Q: What is the starting design, and how does it sit on its target?

A: It is an antibody Fv against an Immunity protein 35 domain-containing protein from Leptospira weilii.

Target sequence: MDLIAATEVAKQFIARQNTHDLALNGIPLEHGHVFSFNYNSAKYLSTNKFSDMLVGHGPCLIDKSTEEVIEYGSAFSVEHAVQDYCLKMGYIKTNPT

Starting Fv: VH: EVQLQQSGADLVKPGASVKLSCTASGFTITDYPMHWVKQRPEQGLEWIGRINPITGSTKYDPKFQGKATITTDTSSNTAYLQLSSLTSEDTAVYYCASTPINKNDSMQYWGQGTSVTVSS VL: DIQMTQSPASLSASVGETVTITCRASGNIGVALAWYQQKQGKSPQLLVYSASNLADGVPSRFSGSGSGTQYSLKINSLQPEDFGSYYCQHNKDGLMTFGGGTKLEIK

In silico complex, binder last:
Amino acid sequence: MDLIAATEVAKQFIARQNTHDLALNGIPLEHGHVFSFNYNSAKYLSTNKFSDMLVGHGPCLIDKSTEEVIEYGSAFSVEHAVQDYCLKMGYIKTNPT
Amino acid sequence: EVQLQQSGADLVKPGASVKLSCTASGFTITDYPMHWVKQRPEQGLEWIGRINPITGSTKYDPKFQGKATITTDTSSNTAYLQLSSLTSEDTAVYYCASTPINKNDSMQYWGQGTSVTVSS
Amino acid sequence: DIQMTQSPASLSASVGETVTITCRASGNIGVALAWYQQKQGKSPQLLVYSASNLADGVPSRFSGSGSGTQYSLKINSLQPEDFGSYYCQHNKDGLMTFGGGTKLEIK
């Protein structure tokens, strides 16, 4: 999966949410096994007003191999979401204990 | 309310081709990749492959490369499995399956299966 | 390629017993493993996803465990409706592979 395909998947994901006029916040970023993306209301992304901002969602990932979207909560940074997902999928190994 | 409705049983001759259909309701097929699974009589499950309807990207198990072709028609909300050069080894039930809930490692919804019988 | 070795291939047990089915992966798949039940003449049904999470509507007598390369499905207090076939499945690298299956027969 390349960046063009990841962008298409991300745009389709936000289009189906059907609760707001949503847009991507930039282009998806590549992290080895996954892409990450963020989104918000198109209004917030154009106005930069806090009253227009959607809250309560975190980073989204796209698995480059399965081509599926994985949603993370607002408690996760992009880095933490990528690490958590890749650990769970066996793309990286657990830390020794 | 989510359903995958598959086409009816087929009786076909060796060397022919068959095209099976799987129509989704309760979701749009561009929401998630669509998978196909084979099960021969009294045998286990074999993953054939999947398609991402957004990108048209396909991935197949090596055993089915050249045997199976997975396509979609987004206007009819339908996925297809075409099997070529049929032999008795292709006699099986074929399932479509999907993951319309964020469960990347599993197949939540399954079609009812389509029986294909290859007979001379 | 990740190979899945499922055991046992068949199992007989009485109602009320506890049974355990195992899958071993030939390489690290983290928790990316699902379990399915298939009753005779029916489509497979998802029981467990991500190694240990019960799918909606699955009775709590079912449980999944494991990570890395070793996984188990446990059925406590076996019921007559639990007979059928069970399959594990991984999805690492977008290649789905099923285990060989376990046929559970009720005595």

All structures and binding changes here come from computation, not from lab measurement. Numbering is sequential along each chain, and residues without a VH or VL label belong to the target.

VH Thr30, Asp31, Tyr32 and Ile54 meet the helix carrying Gln12 and Arg16. VH Arg50, Asn52, Thr55 and Ser57 surround Glu67 on a strand, which CDR-H3 follows to Glu71. CDR-L1 rests against Lys88 and Met89 on another helix.

Q: What happens with VH Arg50 to Tyr and VL Gly30 to Trp?

A: Computed binding drops sharply, and no reliable pose remains. Tyrosine cannot reproduce VH Arg50's salt bridge to Glu67, and tryptophan adds bulk where VL Gly30 grazed Leu87 through Gly90. Either could be responsible.

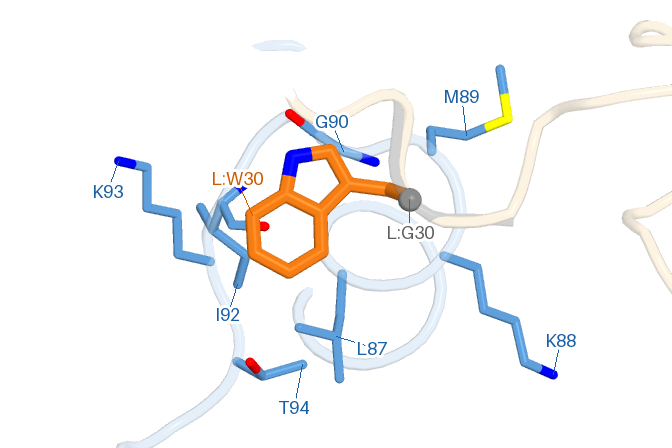
VL Gly30 to Trp overlaid on the earlier pose near Lys88 and Met89, with the old side chain gray, the new one orange and target residues blue. Each close-up shows one of several predicted models, with close polar atoms joined by dashes; the discussion ignores those that don't recur across predictions.

Q: And VH Thr30 to Ile with VH Arg50 to Leu?

A: The pair is predicted to be very harmful, leaving the pose uncertain. VH Thr30 hydrogen-bonded to Gln12, and VH Arg50 to the Ser65 backbone as well as pairing with Glu67. Hydrocarbon side chains can do neither job.

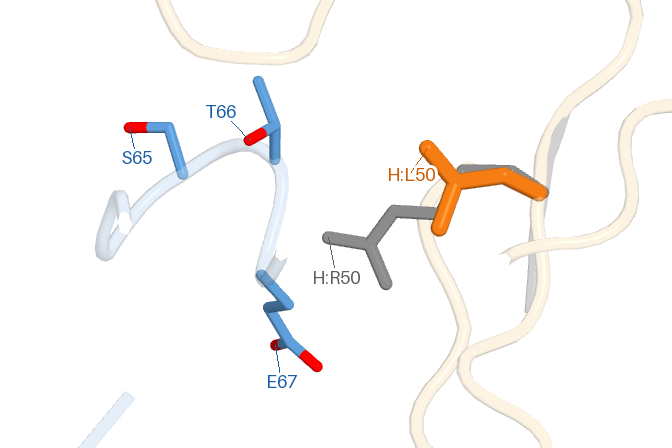
VH Arg50 to Leu overlaid on the earlier pose beside Ser65, Thr66 and Glu67.

Q: What about VH Arg50 to Gln with VH Thr55 to Leu?

A: This mutant ranks far lower and has no dependable pose. Glutamine is polar but uncharged, and leucine lacks the hydroxyl of VH Thr55, which bonded to Glu67 while packing against Ala5. Glu67 plausibly loses two partners at once.

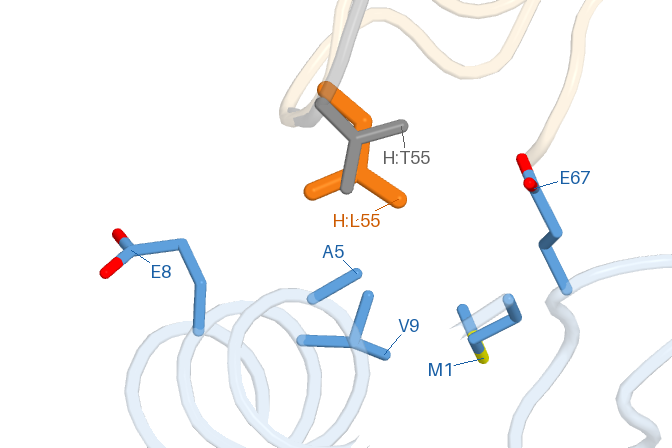
VH Thr55 to Leu near Ala5 and Glu67.

Q: How do VH Tyr32 to Trp and VL Asp93 to Phe fare?

A: Computed binding falls steeply, with no trustworthy placement. VH Tyr32 lay against Arg16, while VL Asp93 only brushed Ser65 and Tyr91. Larger rings may crowd either spot, but the contacts do not settle the cause.

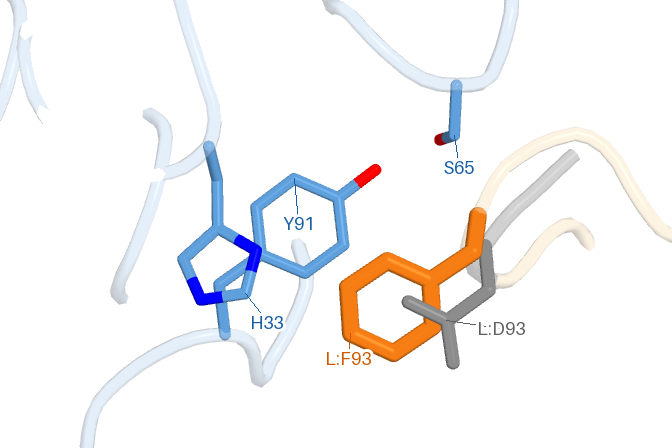
VL Asp93 to Phe near His33, Ser65 and Tyr91.

Q: What does VL Asn91 to Val, in CDR-L3, do?

A: It is predicted to be helpful and becomes the current lead. Both side chains only skim Thr66 and Met89. Elsewhere, the VL Gly94 backbone gains a hydrogen bond to Ser65, and VH Thr99 loses one to Glu68. The benefit may be indirect, through how the loop settles.

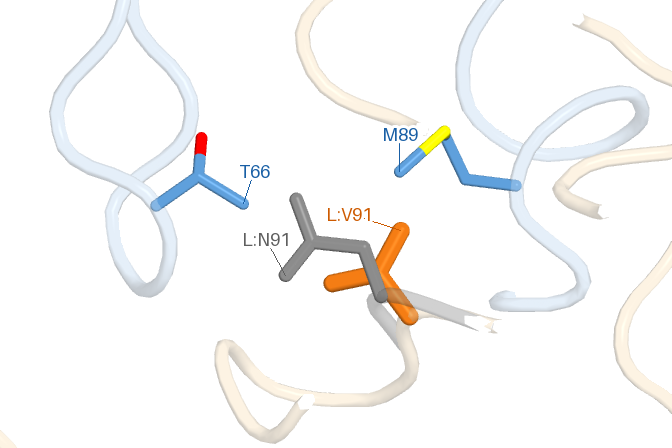
VL Asn91 to Val beside Thr66 and Met89.

Q: And VH Asn102 to Phe with VL Ile29 to Val?

A: They rank lower than the current lead. VH Asn102's hydrogen bond to the Glu71 backbone gives way to a glancing ring contact, and VH Ile101 stops packing against Phe13 and Glu71. VH Thr99 regains its bond to Glu68, while VL position 29 stays peripheral. The ring seems to get little in return for the lost contacts.

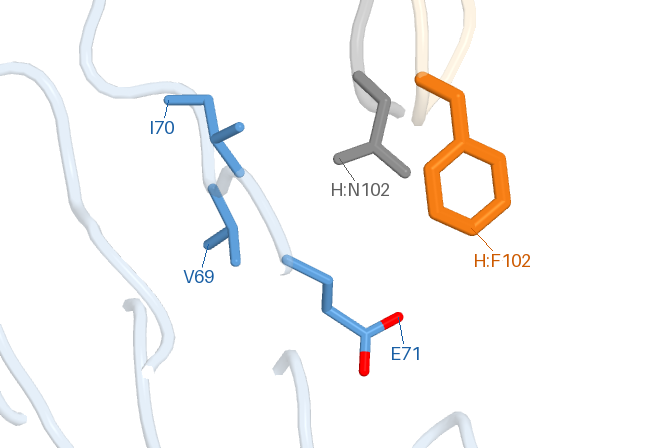
VH Asn102 to Phe near Val69, Ile70 and Glu71.

Q: What about VH Arg50 to Thr, Thr55 to Ile and Ile101 to Val, plus VL Gly94 to Thr?

A: Computed binding goes far down, and the pose is unresolved. The mutations remove two side-chain partners of Glu67, shorten a residue that packed against Phe13, Val69 and Glu71, and replace the glycine bonded to Ser65. Their effects cannot be separated here.

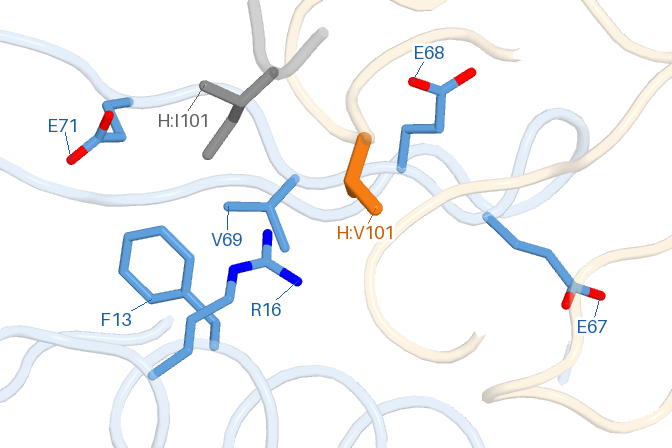
VH Ile101 to Val overlaid on the earlier pose near Phe13, Val69 and Glu71.

Q: And VL Gly94 to Thr alone?

A: It too is predicted to be very harmful, with no convincing pose, so it could account for the previous result by itself. The bond to Ser65 came from the backbone, suggesting that branched threonine either lacks room or resists the shape glycine adopts.

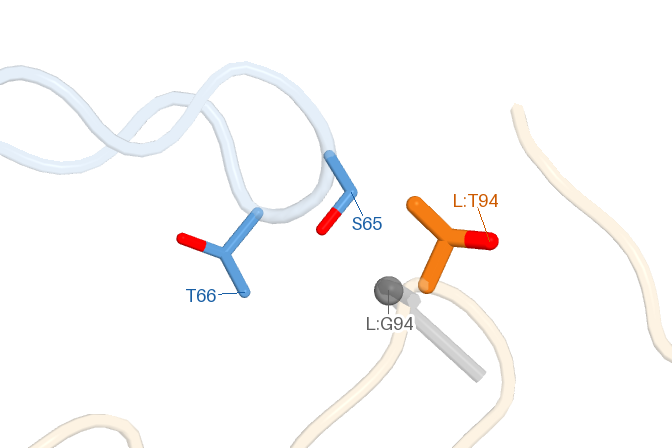
VL Gly94 to Thr overlaid on the earlier pose beside Ser65 and Thr66.

Q: What comes of VH Arg50 to Ser, Ile54 to Phe and Asn102 to Thr, with VL Asp93 to Glu?

A: The mutant ranks much lower and cannot be placed reliably. Serine forfeits the Glu67 salt bridge, and phenylalanine may overfill VH Ile54's spot against Glu8, Val9 and Gln12. The other mutations alter the bonding partner of Glu71 and a fringe contact with Ser65, so blame is uncertain.

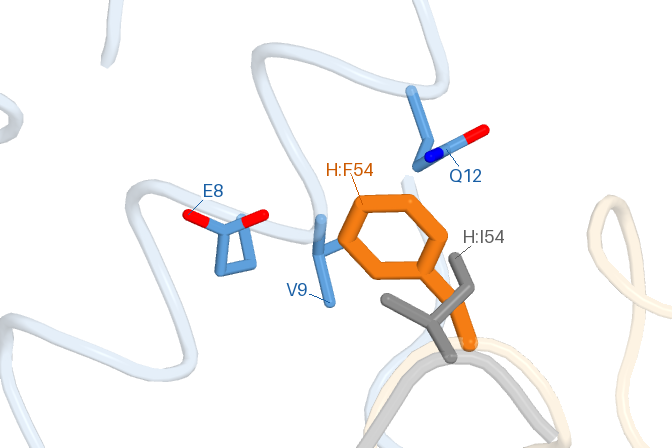
VH Ile54 to Phe overlaid on the earlier pose by Glu8, Val9 and Gln12.

Q: How about VH Pro33 to Leu with VH Asn102 to Phe?

A: Computed binding goes up, making this the current lead. VH Leu33 packs against Glu68 as proline did. VH Phe102 trades the Glu71 bond for packing against Gln12, Phe13, Arg16 and Val69, and VH Ile101 gains a backbone bond to Val69. VH Asp31 keeps only its salt bridge to Arg16.

The ring now covers a partly hydrophobic patch that it missed earlier. Replacing the rigid proline may allow this, though neither mutation appears alone.

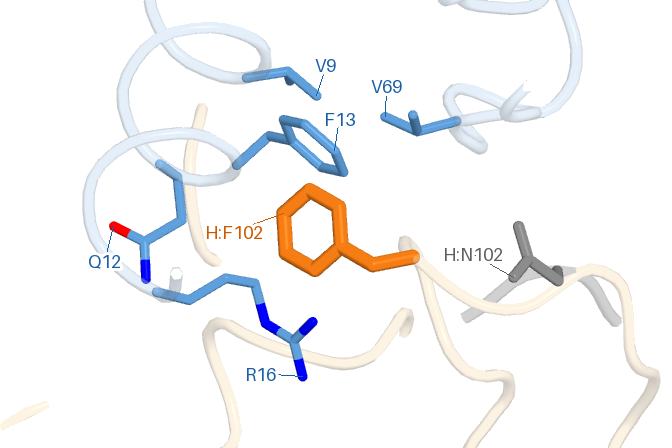
VH Asn102 to Phe among Gln12, Phe13, Arg16 and Val69, with the old binder overlaid on the new pose.

Q: What does VL Ile29 to Val do by itself?

A: It is predicted to be harmless, with no real gain, so the current lead stands. Either residue scarcely reaches Met89, and one carbon fewer apparently matters little.

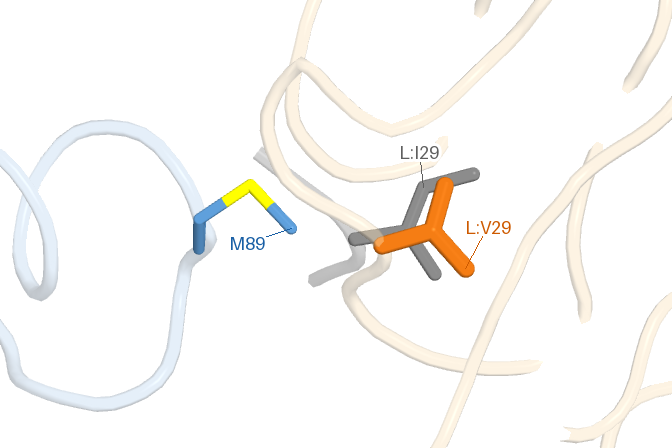
VL Ile29 to Val near Met89.

Q: And VH Ile54 to Gly, in CDR-H2?

A: It ranks far lower. Isoleucine packed against Glu8, Val9 and Gln12, whereas glycine holds no lasting contact and the Fv sits differently. That hydrophobic side chain probably anchors the loop on the helix.

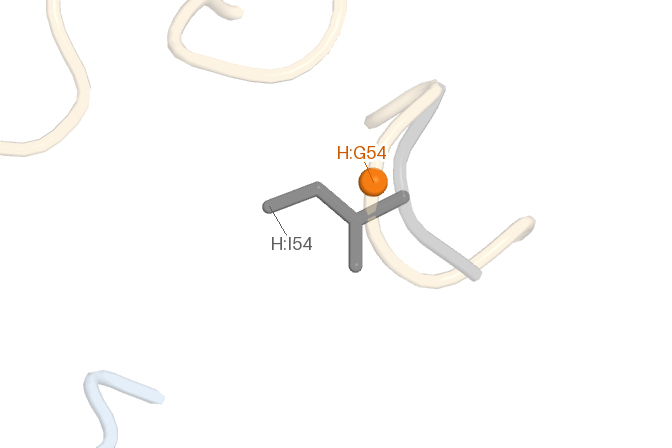
VH Ile54 to Gly, with the old binder overlaid on the new pose and no target residue close enough to draw.

Q: What about VH Arg50 to Tyr, Asn52 to Tyr and Phe102 to Ile, with VL Ile29 to Leu?

A: Computed binding plunges, and no credible pose emerges. The tyrosines displace a salt bridge and a hydrogen bond to Glu67, while isoleucine offers the Phe13 patch less surface than a ring. These seem likelier causes than the peripheral VL mutation.

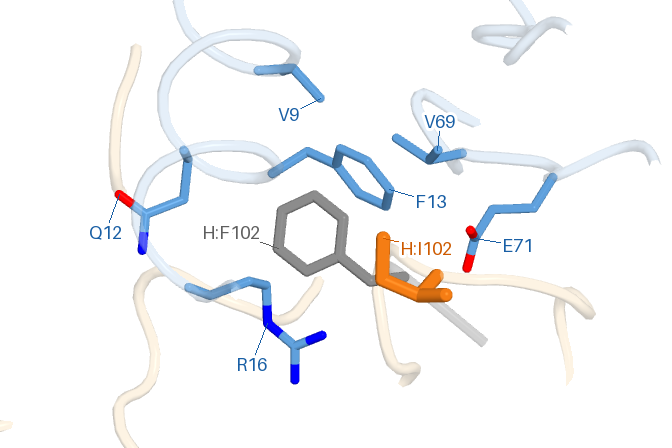
VH Phe102 to Ile overlaid on the earlier pose near Gln12, Phe13, Arg16 and Val69.

Q: And VH Asp31 to Asn and Thr99 to Phe, with VL Ile29 to Val and Leu95 to Phe?

A: This mutant ranks higher and takes over as the current lead. VH position 31 swaps its Arg16 salt bridge for a hydrogen bond to Gln12. Neither new phenylalanine contacts the target consistently, and VL Val29 remains marginal. VH Lys103 gains packing and a salt bridge with Glu68, plus a backbone bond to Val69, while VL Gly94 loses its Ser65 bond. CDR-H3 may be better seated, but no single mutation can be credited.

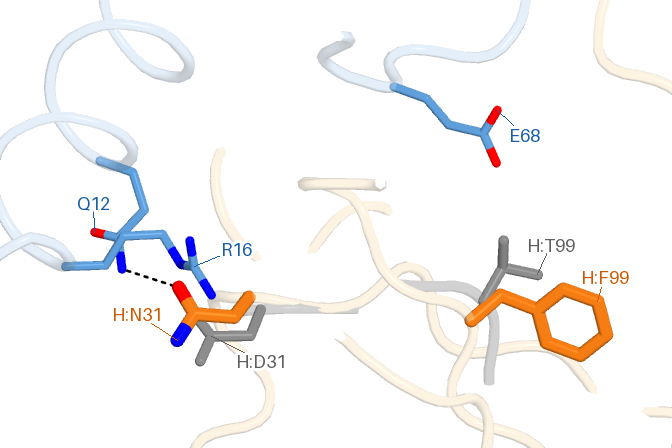
VH Asp31 to Asn and VH Thr99 to Phe, with Gln12, Arg16 and Glu68.

Q: What does VL Val91 to Tyr do?

A: Computed binding is about unchanged, and the mutation is not kept. Like valine, tyrosine only grazes Thr66. VL Lys92 picks up a hydrogen bond to the Gly90 backbone and packs against the target's Tyr91, without evident benefit.

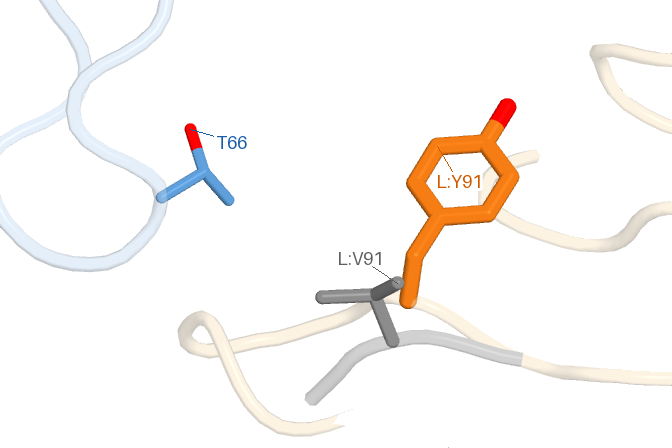
VL Val91 to Tyr beside Thr66.

Q: Which design is best overall?

A: The current lead, which ranks far higher than the start and has a confidently predicted interface. It carries VH Asn31, Leu33, Phe99 and Phe102, and VL Val29, Val91 and Phe95.

Final Fv: VH: EVQLQQSGADLVKPGASVKLSCTASGFTITNYLMHWVKQRPEQGLEWIGRINPITGSTKYDPKFQGKATITTDTSSNTAYLQLSSLTSEDTAVYYCASFPIFKNDSMQYWGQGTSVTVSS VL: DIQMTQSPASLSASVGETVTITCRASGNVGVALAWYQQKQGKSPQLLVYSASNLADGVPSRFSGSGSGTQYSLKINSLQPEDFGSYYCQHVKDGFMTFGGGTKLEIK

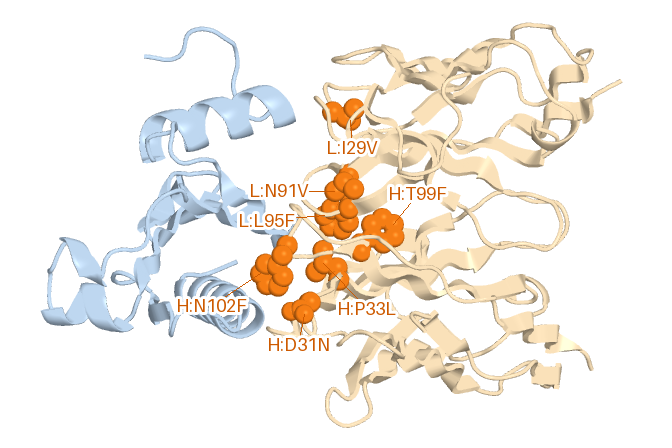
The final complex, with the target pale blue, the Fv pale orange and side chains that differ from the start as orange spheres.

Q: What does this target want from a binder?

A: The predictions favor hydrophobic packing on the Gln12 helix: isoleucine at VH 54 against Val9 and, alongside VH Leu33, an aromatic ring at VH 102 against Phe13 and Val69. They also favor complementary charges, with VH Arg50 at Glu67, VH Lys103 at Glu68 and VH Asp105 at Arg16. Small polar VH Asn52 and Ser57 support Glu67, the CDR-H3 backbone pairs with Val69, and VL Val31 and Ala32 rest on Lys88 and Met89.

They argue against stripping the side chain from VH 54 or putting threonine in place of VL Gly94. Replacing VH Arg50 also looks risky: every mutant lacking it ranks far lower, although each carries other mutations too.